# Side-chain swaps in a minibinder directed at YtxJ

The lone cysteine of the target, the bacillithiol system redox-active protein YtxJ from Bacillales, lay in a loop at the binding site, between a pair of threonines and a proline.

Target sequence: MNLSNTTGNASAGSTKGVVIKVQQLTTSEDVREFLTQSNNQPVLIFKHSTTCPISAAANKEVTAYEKQSDTQIGLIRVIEERPISLELADTLQVRHQSPQAIVVRDGKAVWNTSHFDITVNALTEAIAENR

Starting minibinder, 63 residues: SALEILEERIKNYSPKARKILIKSFKYYLENYAEELSDEEVVEQFFEDNYGSEEDFKKYYKKF

Computed backbone of the complex, before any changes:
């Protein structure tokens, strides 16, 4: 009762202060809806493999980036959501890699990188350059 | 078996790289149900987890 939990109502205009949660994309519809957000601002897609140390390192960088940013981030697990991962590569015309980060603006991939090149600095620059 | 094919294919990688690949491959097999030949499963494993075996080779030294 005391914990106003700060959340509730105060988040009426919370699109900015609520970053957040990485959205896990699991259906073609999830992907299509997520890509539509790129018409308003650049969004980030992160393809992740849960058993790969390279992907674990990239995940730490993406997590650190997320905490400093209001960018919407869509997560695709490349093994568990393989059909979506392949479909995205075709839709965006970006060769599949894993881990992979893709910045999307206006429904198009405008930047991507992979593996150990996925860093907070690279993500920050790519988003800033593609606003 | 697909694991035996993987092990032969990676036999000249460092011990650390082989351990990582074998662990990831065993997980891949547990989460994978398509009907592929053993060689095709190994190829698809590299594609899904890295983009290609060439991509893995390019980066694995940093392990």
């Amino acid at each position: 009762m005391n914990l106003s939990n700060t959340t509730g109502n105060a988040s009426a205009g919370s699109t900015k202060g609520v970053v957040i949660k990485v959205q896990q994309l699991t259906t073609s519809e999830d992907v299509r809806e997520f890509l539509t957000q790129s018409n308003n601002q650049p969004v980030l897609i992160f393809k992740h493999s849960t058993t790969c140390p390279i992907s674990a390192a990239a995940n730490k960088e993406v997590t650190a980036y997320e905490k400093q940013s209001d960018t919407q981030i869509g997560l695709i697990r490349v093994i568990e959501e393989r059909p979506i991962s392949l479909e995205l590569a075709d839709t965006l015309q970006v060769r599949h890699q894993s881990p992979q980060a893709i910045v999307v603006r206006d429904g198009k991939a405008v930047w991507n990188t992979s593996h150990f090149d996925i860093t907070v600095n690279a993500l920050t620059e790519a988003i800033a350059e593609n606003r | 078996s697909a694991l035996e094919i993987l092990e032969e294919r990676i036999k000249n990688y460092s011990p650390k790289a082989r351990k990582i690949l074998i662990k990831s491959f065993k997980y891949y097999l547990e989460n994978y149900a398509e009907e592929l030949s053993d060689e095709e499963v190994v190829e698809q494993f590299f594609e899904d987890n890295y983009g290609s075996e060439e991509d893995f080779k390019k980066y694995y030294k940093k392990f």

All structures and all shifts in binding came from computation, not experiment. A script chose the swaps and applied them to the current lead, the best design up to that point.

## 1. Tyr59Asn

Tyr59, in binder helix 4, lay against target Ile54, His115 and Phe116. Its replacement with asparagine was predicted to be beneficial, and the variant became the current lead. Asn59 still met His115 and Phe116, while binder Asp55 gained a hydrogen bond to target Gln97. The smaller side chain may have let helix 4 settle more favorably.

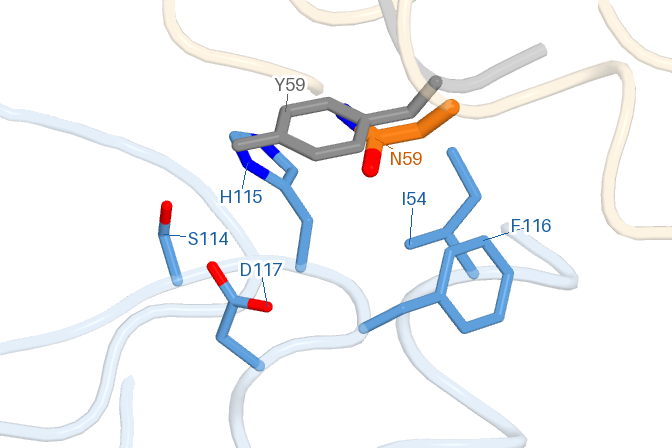
Tyr59Asn is shown with the old side chain in gray, the new one in orange, and target residues, including Ile54, His115 and Phe116, in blue. In every panel, a dashed line is a polar contact in that particular model; a bond that most other predictions lack is treated as absent in the text.

## 2. Gln44Arg/Asp48Glu/Tyr50Phe/Phe63Leu

In binder helix 3, Gln44 hydrogen-bonded to target Arg82, Asp48 formed a salt bridge with it, and Tyr50 contacted target Cys52 and Ile54. The binder's terminal Phe63 covered target Pro53, Ile54 and Phe116.

Predicted affinity rose, and all four swaps were carried forward. Glu48 and Leu63 preserved their predecessors' contacts, whereas Arg44 had no stable partner. Phe50 kept the Cys52 contact and its backbone hydrogen bonds to target Ser98 and His115. The contacts did not explain the gain.

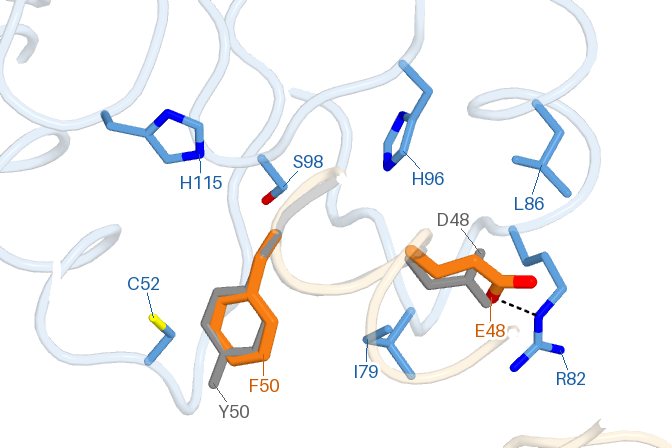
Asp48Glu and Tyr50Phe are shown with target Cys52, Arg82, His96, Ser98 and His115.

## 3. Ser24Gln/Glu47Asn/Glu48Gln/Asn49Ser

Ser24, in binder helix 2, hydrogen-bonded to target Thr51. In helix 3, Glu47 grazed target His96, Glu48 paired with target Arg82, and Asn49 bonded to target Ser49 while contacting Ile79.

The swaps were predicted to destabilize the complex and were dropped. Gln24 added hydrogen bonds to the cysteine loop, but Gln48 could not form the salt bridge, and the serine at binder position 49 lost the asparagine's hydrogen bond. These losses probably outweighed the additions.

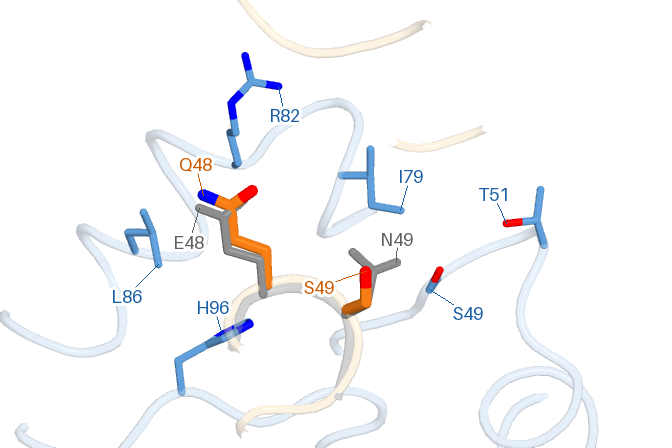
Glu48Gln and Asn49Ser are shown with target Ser49, Ile79, Arg82 and His96.

## 4. Ile20Val/Tyr27Val/Tyr32Ile/Leu63Val

In binder helix 2, Ile20 touched target Pro53, and Tyr27 spanned target Thr51, Ile79 and Glu80, hydrogen-bonding to the last. Binder loop residue Tyr32 met target Arg82, and Leu63 covered the patch around target Ile54.

The predicted effect was strongly negative, so the current lead stood. Val27 reached only Ile79, and binder Phe50 lost its backbone bond to target Ser98. The other swapped positions kept their partners. Reduced coverage and valine's poor helix propensity may both have contributed.

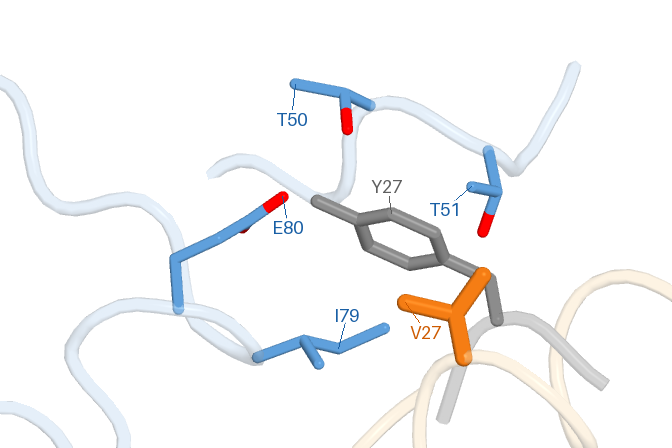
Tyr27Val is shown with target Thr50, Thr51, Ile79 and Glu80.

## 5. Asn31Ile/Tyr32Asn/Phe50Tyr/Asn59Tyr

Binder Asn31, Tyr32 and Phe50 contacted target Ile79, Arg82 and Cys52, respectively. In the current lead, Asn59 touched target Ile54, His115 and Phe116 and hydrogen-bonded to His115.

Predicted affinity fell sharply, and the variant was discarded. Ile31 still met Ile79, but Asn32 only skimmed the target, Tyr50 lacked the backbone bond to target Ser98, and Tyr59 lost the bond to His115. The result agreed with the earlier preference for Asn59, although no single swap could be blamed.

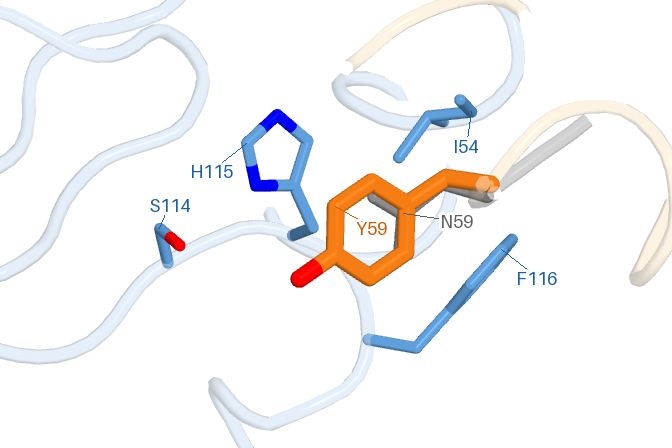
Asn59Tyr is shown with target Ile54, Ser114, His115 and Phe116.

## 6. Tyr32Lys/Glu48Asp/Glu53Pro/Asn59Tyr

Binder Tyr32 and Glu48 both engaged target Arg82, and Asn59 bonded to target His115. Glu53, in binder helix 4, had no lasting target contact.

This set was predicted to be highly deleterious and was not kept. Asp48 retained the salt bridge, but Lys32 left the interface, Tyr59 again lacked the His115 bond, and binder Asn31 lost target Ile79. Lysine may have been repelled by Arg82, and proline may have disturbed helix 4.

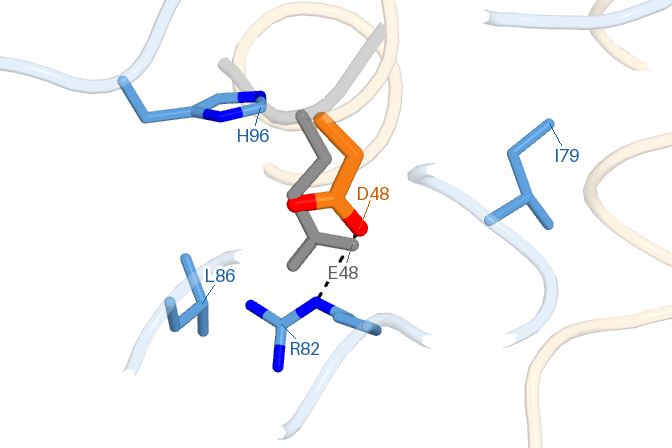
Glu48Asp is shown with target Ile79, Arg82, Leu86 and His96.

## 7. Asn31Trp/Tyr32Phe/Glu47Asn/Tyr60Leu

Binder loop residues Asn31 and Tyr32 rested on target Ile79 and Arg82, while Glu47 and Tyr60 only brushed target His96 and Ile54, respectively.

The variant was predicted to destabilize the complex markedly, leaving the current lead in place. Trp31 reached both Ile79 and Glu80 of the target, Phe32 and Asn47 behaved much like their predecessors, and Leu60 gave up a marginal contact. These modest changes did not account for so large a drop.

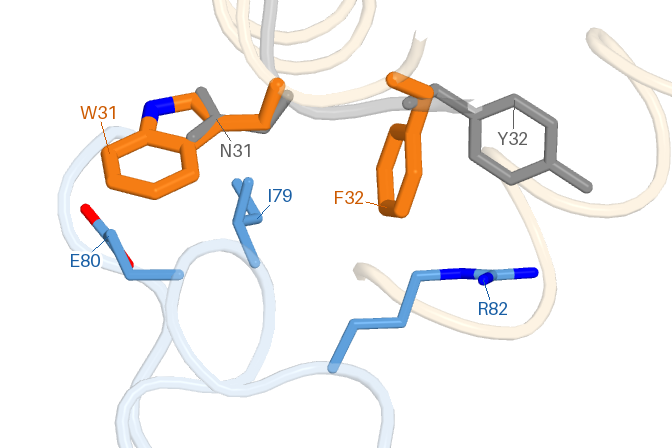
Asn31Trp and Tyr32Phe are shown with target Ile79, Glu80 and Arg82.

## 8. Lys62Val

Lys62, in binder helix 4, lay against target Phe116. Swapping it for valine had a negative predicted effect, and lysine was retained. Val62 still touched Phe116, so no partner was lost. The long, flexible lysine chain may have suited both the aromatic ring and the helix better than a short, branched one.

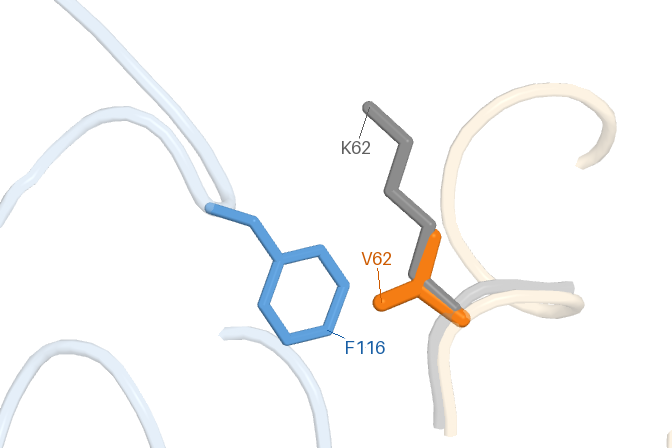
Lys62Val is shown with target Phe116.

## 9. Ile20Met/Ser24Ala/Tyr28Phe/Asn49Met

Binder Ile20 touched target Pro53, and Ser24 hydrogen-bonded to target Thr51. Binder Tyr28 and Asn49 both contacted target Ile79, with Asn49 also bonding to target Ser49.

The combination was predicted to be neutral and was not adopted. Met20, Phe28 and Met49 preserved the nonpolar contacts, but the hydrogen bonds from positions 24 and 49 disappeared. Either those bonds contributed little or added hydrophobic burial offset their loss.

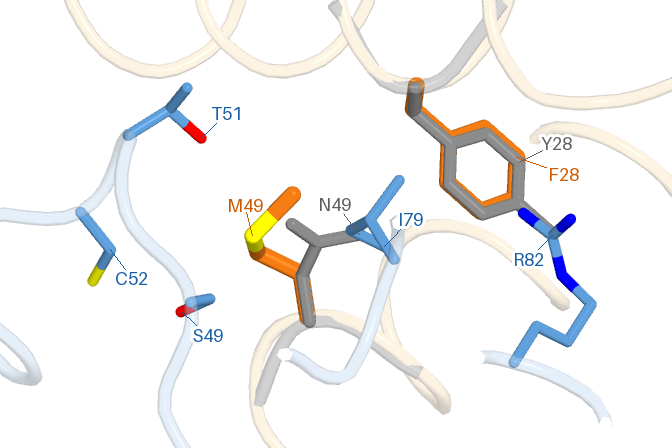
Asn49Met and Tyr28Phe are shown with target Ser49, Thr51, Cys52 and Ile79.

## 10. Ile20Ala

Ile20 extended from binder helix 2 to the ring of target Pro53. Predicted affinity fell when it was shortened to alanine, so isoleucine stayed. Ala20 made no persistent contact, and binder Ser24 lost its bond to the backbone of target Thr51. Binder Tyr60 also replaced Asn59 against target Ile54. A larger side chain probably helped seat helix 2.

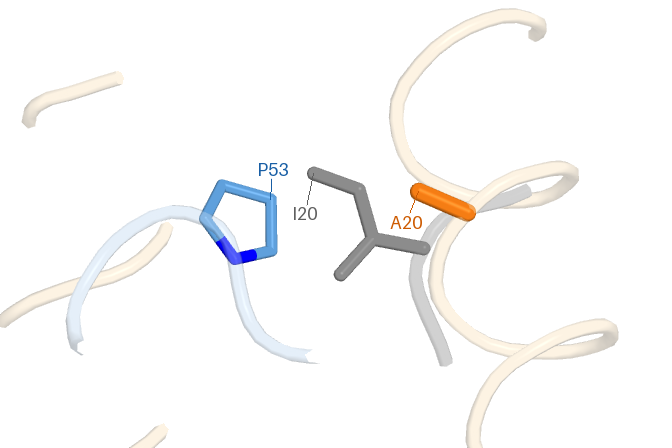
Ile20Ala is shown with target Pro53.

## 11. Asn31Tyr/Glu47His/Phe50Gln/Asp55Leu

Binder Asn31 touched target Ile79, Glu47 grazed target His96, and Phe50 covered target Cys52. Binder Asp55 formed a salt bridge with target Arg95, a hydrogen bond with Gln97 and a contact with His115.

The swaps were predicted to be severely deleterious and were rejected. The variant could not be placed reliably on the target, so its contacts were unknown. Removing both the ring at position 50 and the charge at 55 was a plausible cause.

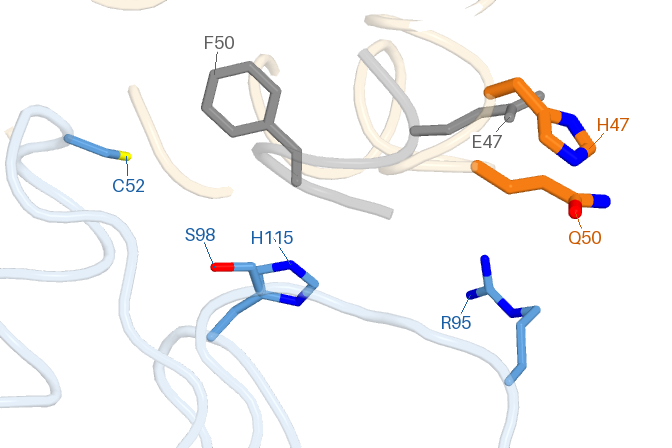
Phe50Gln and Glu47His are shown with target Cys52, Arg95, Ser98 and His115, with the variant superimposed on the current lead's pose.

## 12. Tyr27Lys/Asn31Phe/Ala33Phe/Glu48Asp

Binder Tyr27 spanned target Thr51, Ile79 and Glu80. In the following binder loop, Asn31 touched Ile79 and Ala33 had no regular partner. Binder Glu48 paired with target Arg82.

The variant was predicted to stabilize the complex and became the current lead. Lys27 kept only Thr51, Phe31 took over Ile79 and Glu80, and Phe33 stayed off the interface. Asp48 retained the salt bridge, touched Ile79 and made a backbone bond to target Ser98. Binder Glu47 now also paired with Arg82, although binder Arg44 brought a like charge close.

Reinforcement around Ile79 and Arg82 may have outweighed losses elsewhere, including the contact of binder Ile20 with target Pro53. No individual swap could be credited.

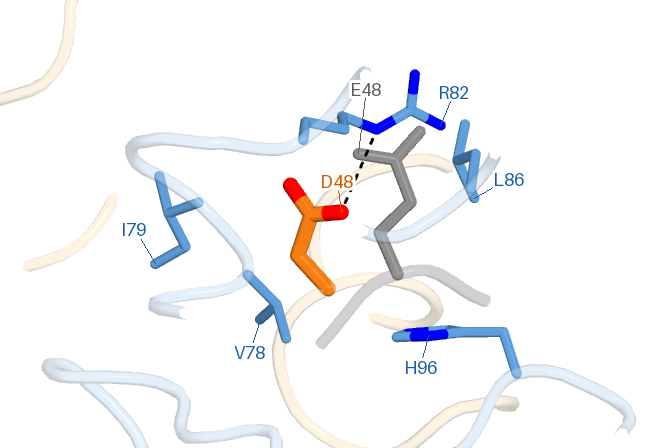
Glu48Asp is shown with target Val78, Ile79, Arg82 and His96.

## 13. Phe31Asn/Arg44Met/Phe50His/Leu63Ile

Binder Phe31 covered target Ile79 and Glu80, and Arg44 lay beside target Arg82. Binder Phe50 contacted target Cys52 and Ile54, and Leu63 met target Pro53, Ile54 and Phe116.

Predicted affinity fell steeply, and none of the swaps was kept. Met44 removed the like-charge pairing and Ile63 held its contacts, but Asn31 scarcely reached Ile79 and His50 retained only its backbone bonds. Exchanging two hydrophobic rings for polar groups was the likely cost.

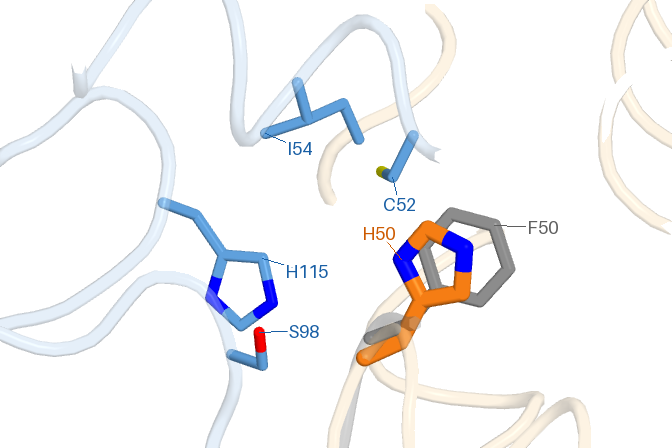
Phe50His is shown with target Cys52, Ile54, Ser98 and His115.

## 14. Tyr28Asn

Tyr28, in binder helix 2, leaned on target Ile79. Asparagine here was predicted to be deleterious, so tyrosine remained. Asn28 traded that contact for a hydrogen bond to target Thr51, and binder Asn49 lost its hold on target Cys52. A new polar bond apparently could not replace an aromatic ring against the isoleucine.

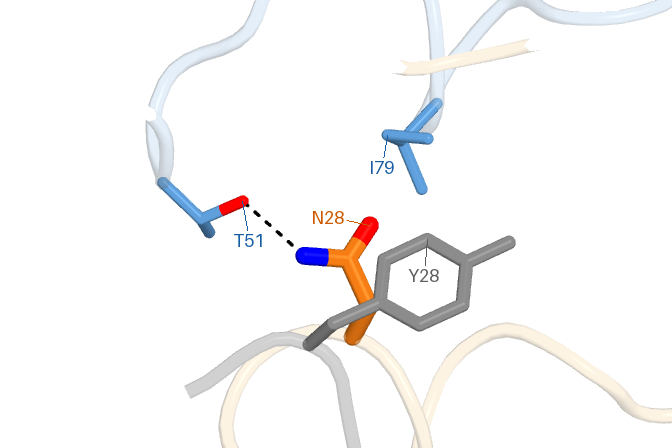
Tyr28Asn is shown with target Thr51 and Ile79.

## 15. Lys27Ala/Phe31Leu/Tyr32Ile/Lys62Leu

Binder Lys27 touched target Thr51, Phe31 covered target Ile79 and Glu80, and Lys62 met target Phe116. Binder Tyr32 no longer had a consistent partner.

The predicted effect was negative, and the current lead was unchanged. Ala27 and Leu62 kept their partners, Ile32 grazed Ile79, and Leu31 exchanged Glu80 for Thr51. Binder Asp48 lost target Ile79 and Ser98, suggesting that helix 3 sat less well despite new hydrogen bonds elsewhere.

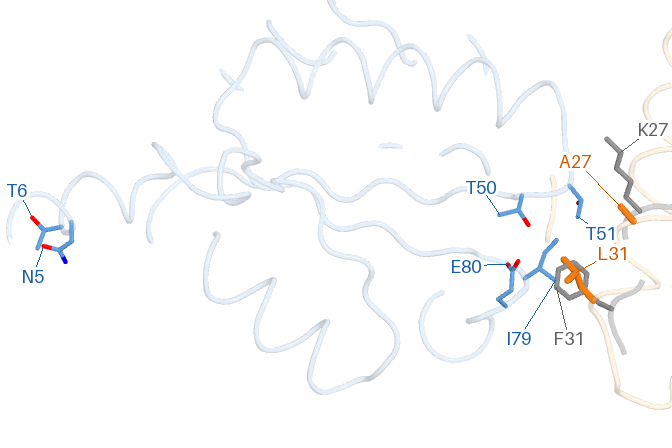
Phe31Leu and Lys27Ala are shown with target Thr50, Thr51, Ile79 and Glu80.

## 16. Phe50Ile

Binder Phe50 placed its ring against target Cys52 and Ile54, while its backbone bonded to target Ser98 and His115. The swap to isoleucine was predicted to destabilize the complex greatly and was discarded. Ile50 kept the backbone bonds but lost the side-chain contacts, as histidine had. Hydrophobicity alone seemed insufficient without the reach and flat shape of the phenyl ring.

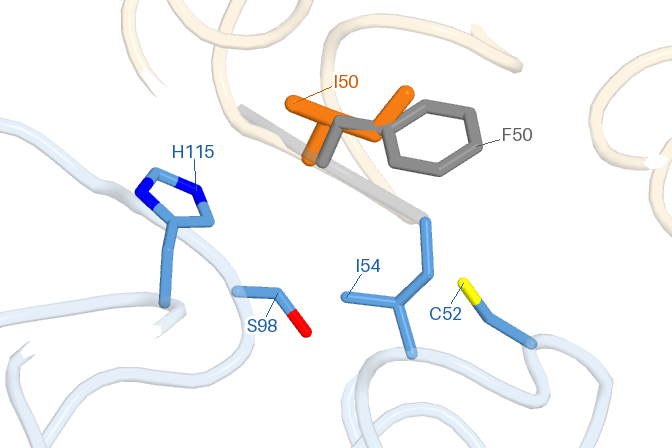
Phe50Ile is shown with target Cys52, Ile54, Ser98 and His115.

## The final design and the target's preferences

Variant 12, which also inherited swaps from variants 1 and 2, was the best overall, with predicted binding far better than at the start. Its net changes were Tyr27Lys/Asn31Phe/Ala33Phe/Gln44Arg/Tyr50Phe/Tyr59Asn/Phe63Leu, position 48 having returned to aspartate.

Final sequence: SALEILEERIKNYSPKARKILIKSFKKYLEFYFEELSDEEVVERFFEDNFGSEEDFKKNYKKL

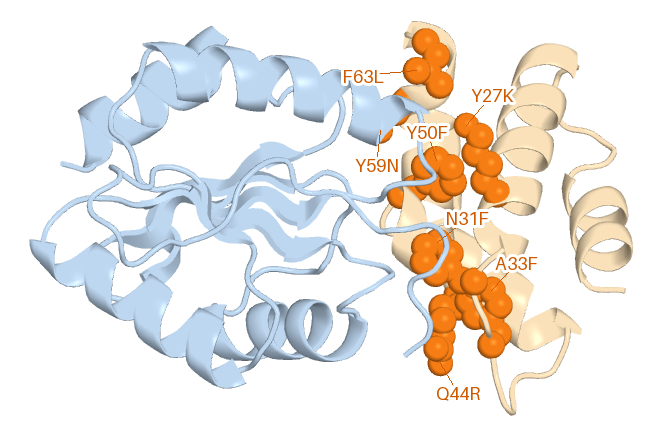
The final complex is shown with the target in pale blue, the binder in pale orange, and side chains that differ from the start as orange spheres.

The predictions most clearly favored phenylalanine at binder position 50, against target Cys52 and Ile54. Single swaps also supported a bulky hydrophobic residue at 20, an aromatic ring at 28 beside target Ile79, asparagine over tyrosine at 59 beside target His115, and lysine over valine at 62 beside target Phe116.

Combined swaps gave less direct support for phenylalanine at binder position 31 over target Ile79 and Glu80, acidic residues at 47 and 48 facing target Arg82, aspartate at 55 facing target Arg95, and leucine at 63 on the patch around target Ile54. The predictions argued against branched or strongly polar side chains at 50, small ones at 20 and 28, and removal of the acidic groups, and new hydrogen bonds did not make up for lost ring contacts or salt bridges.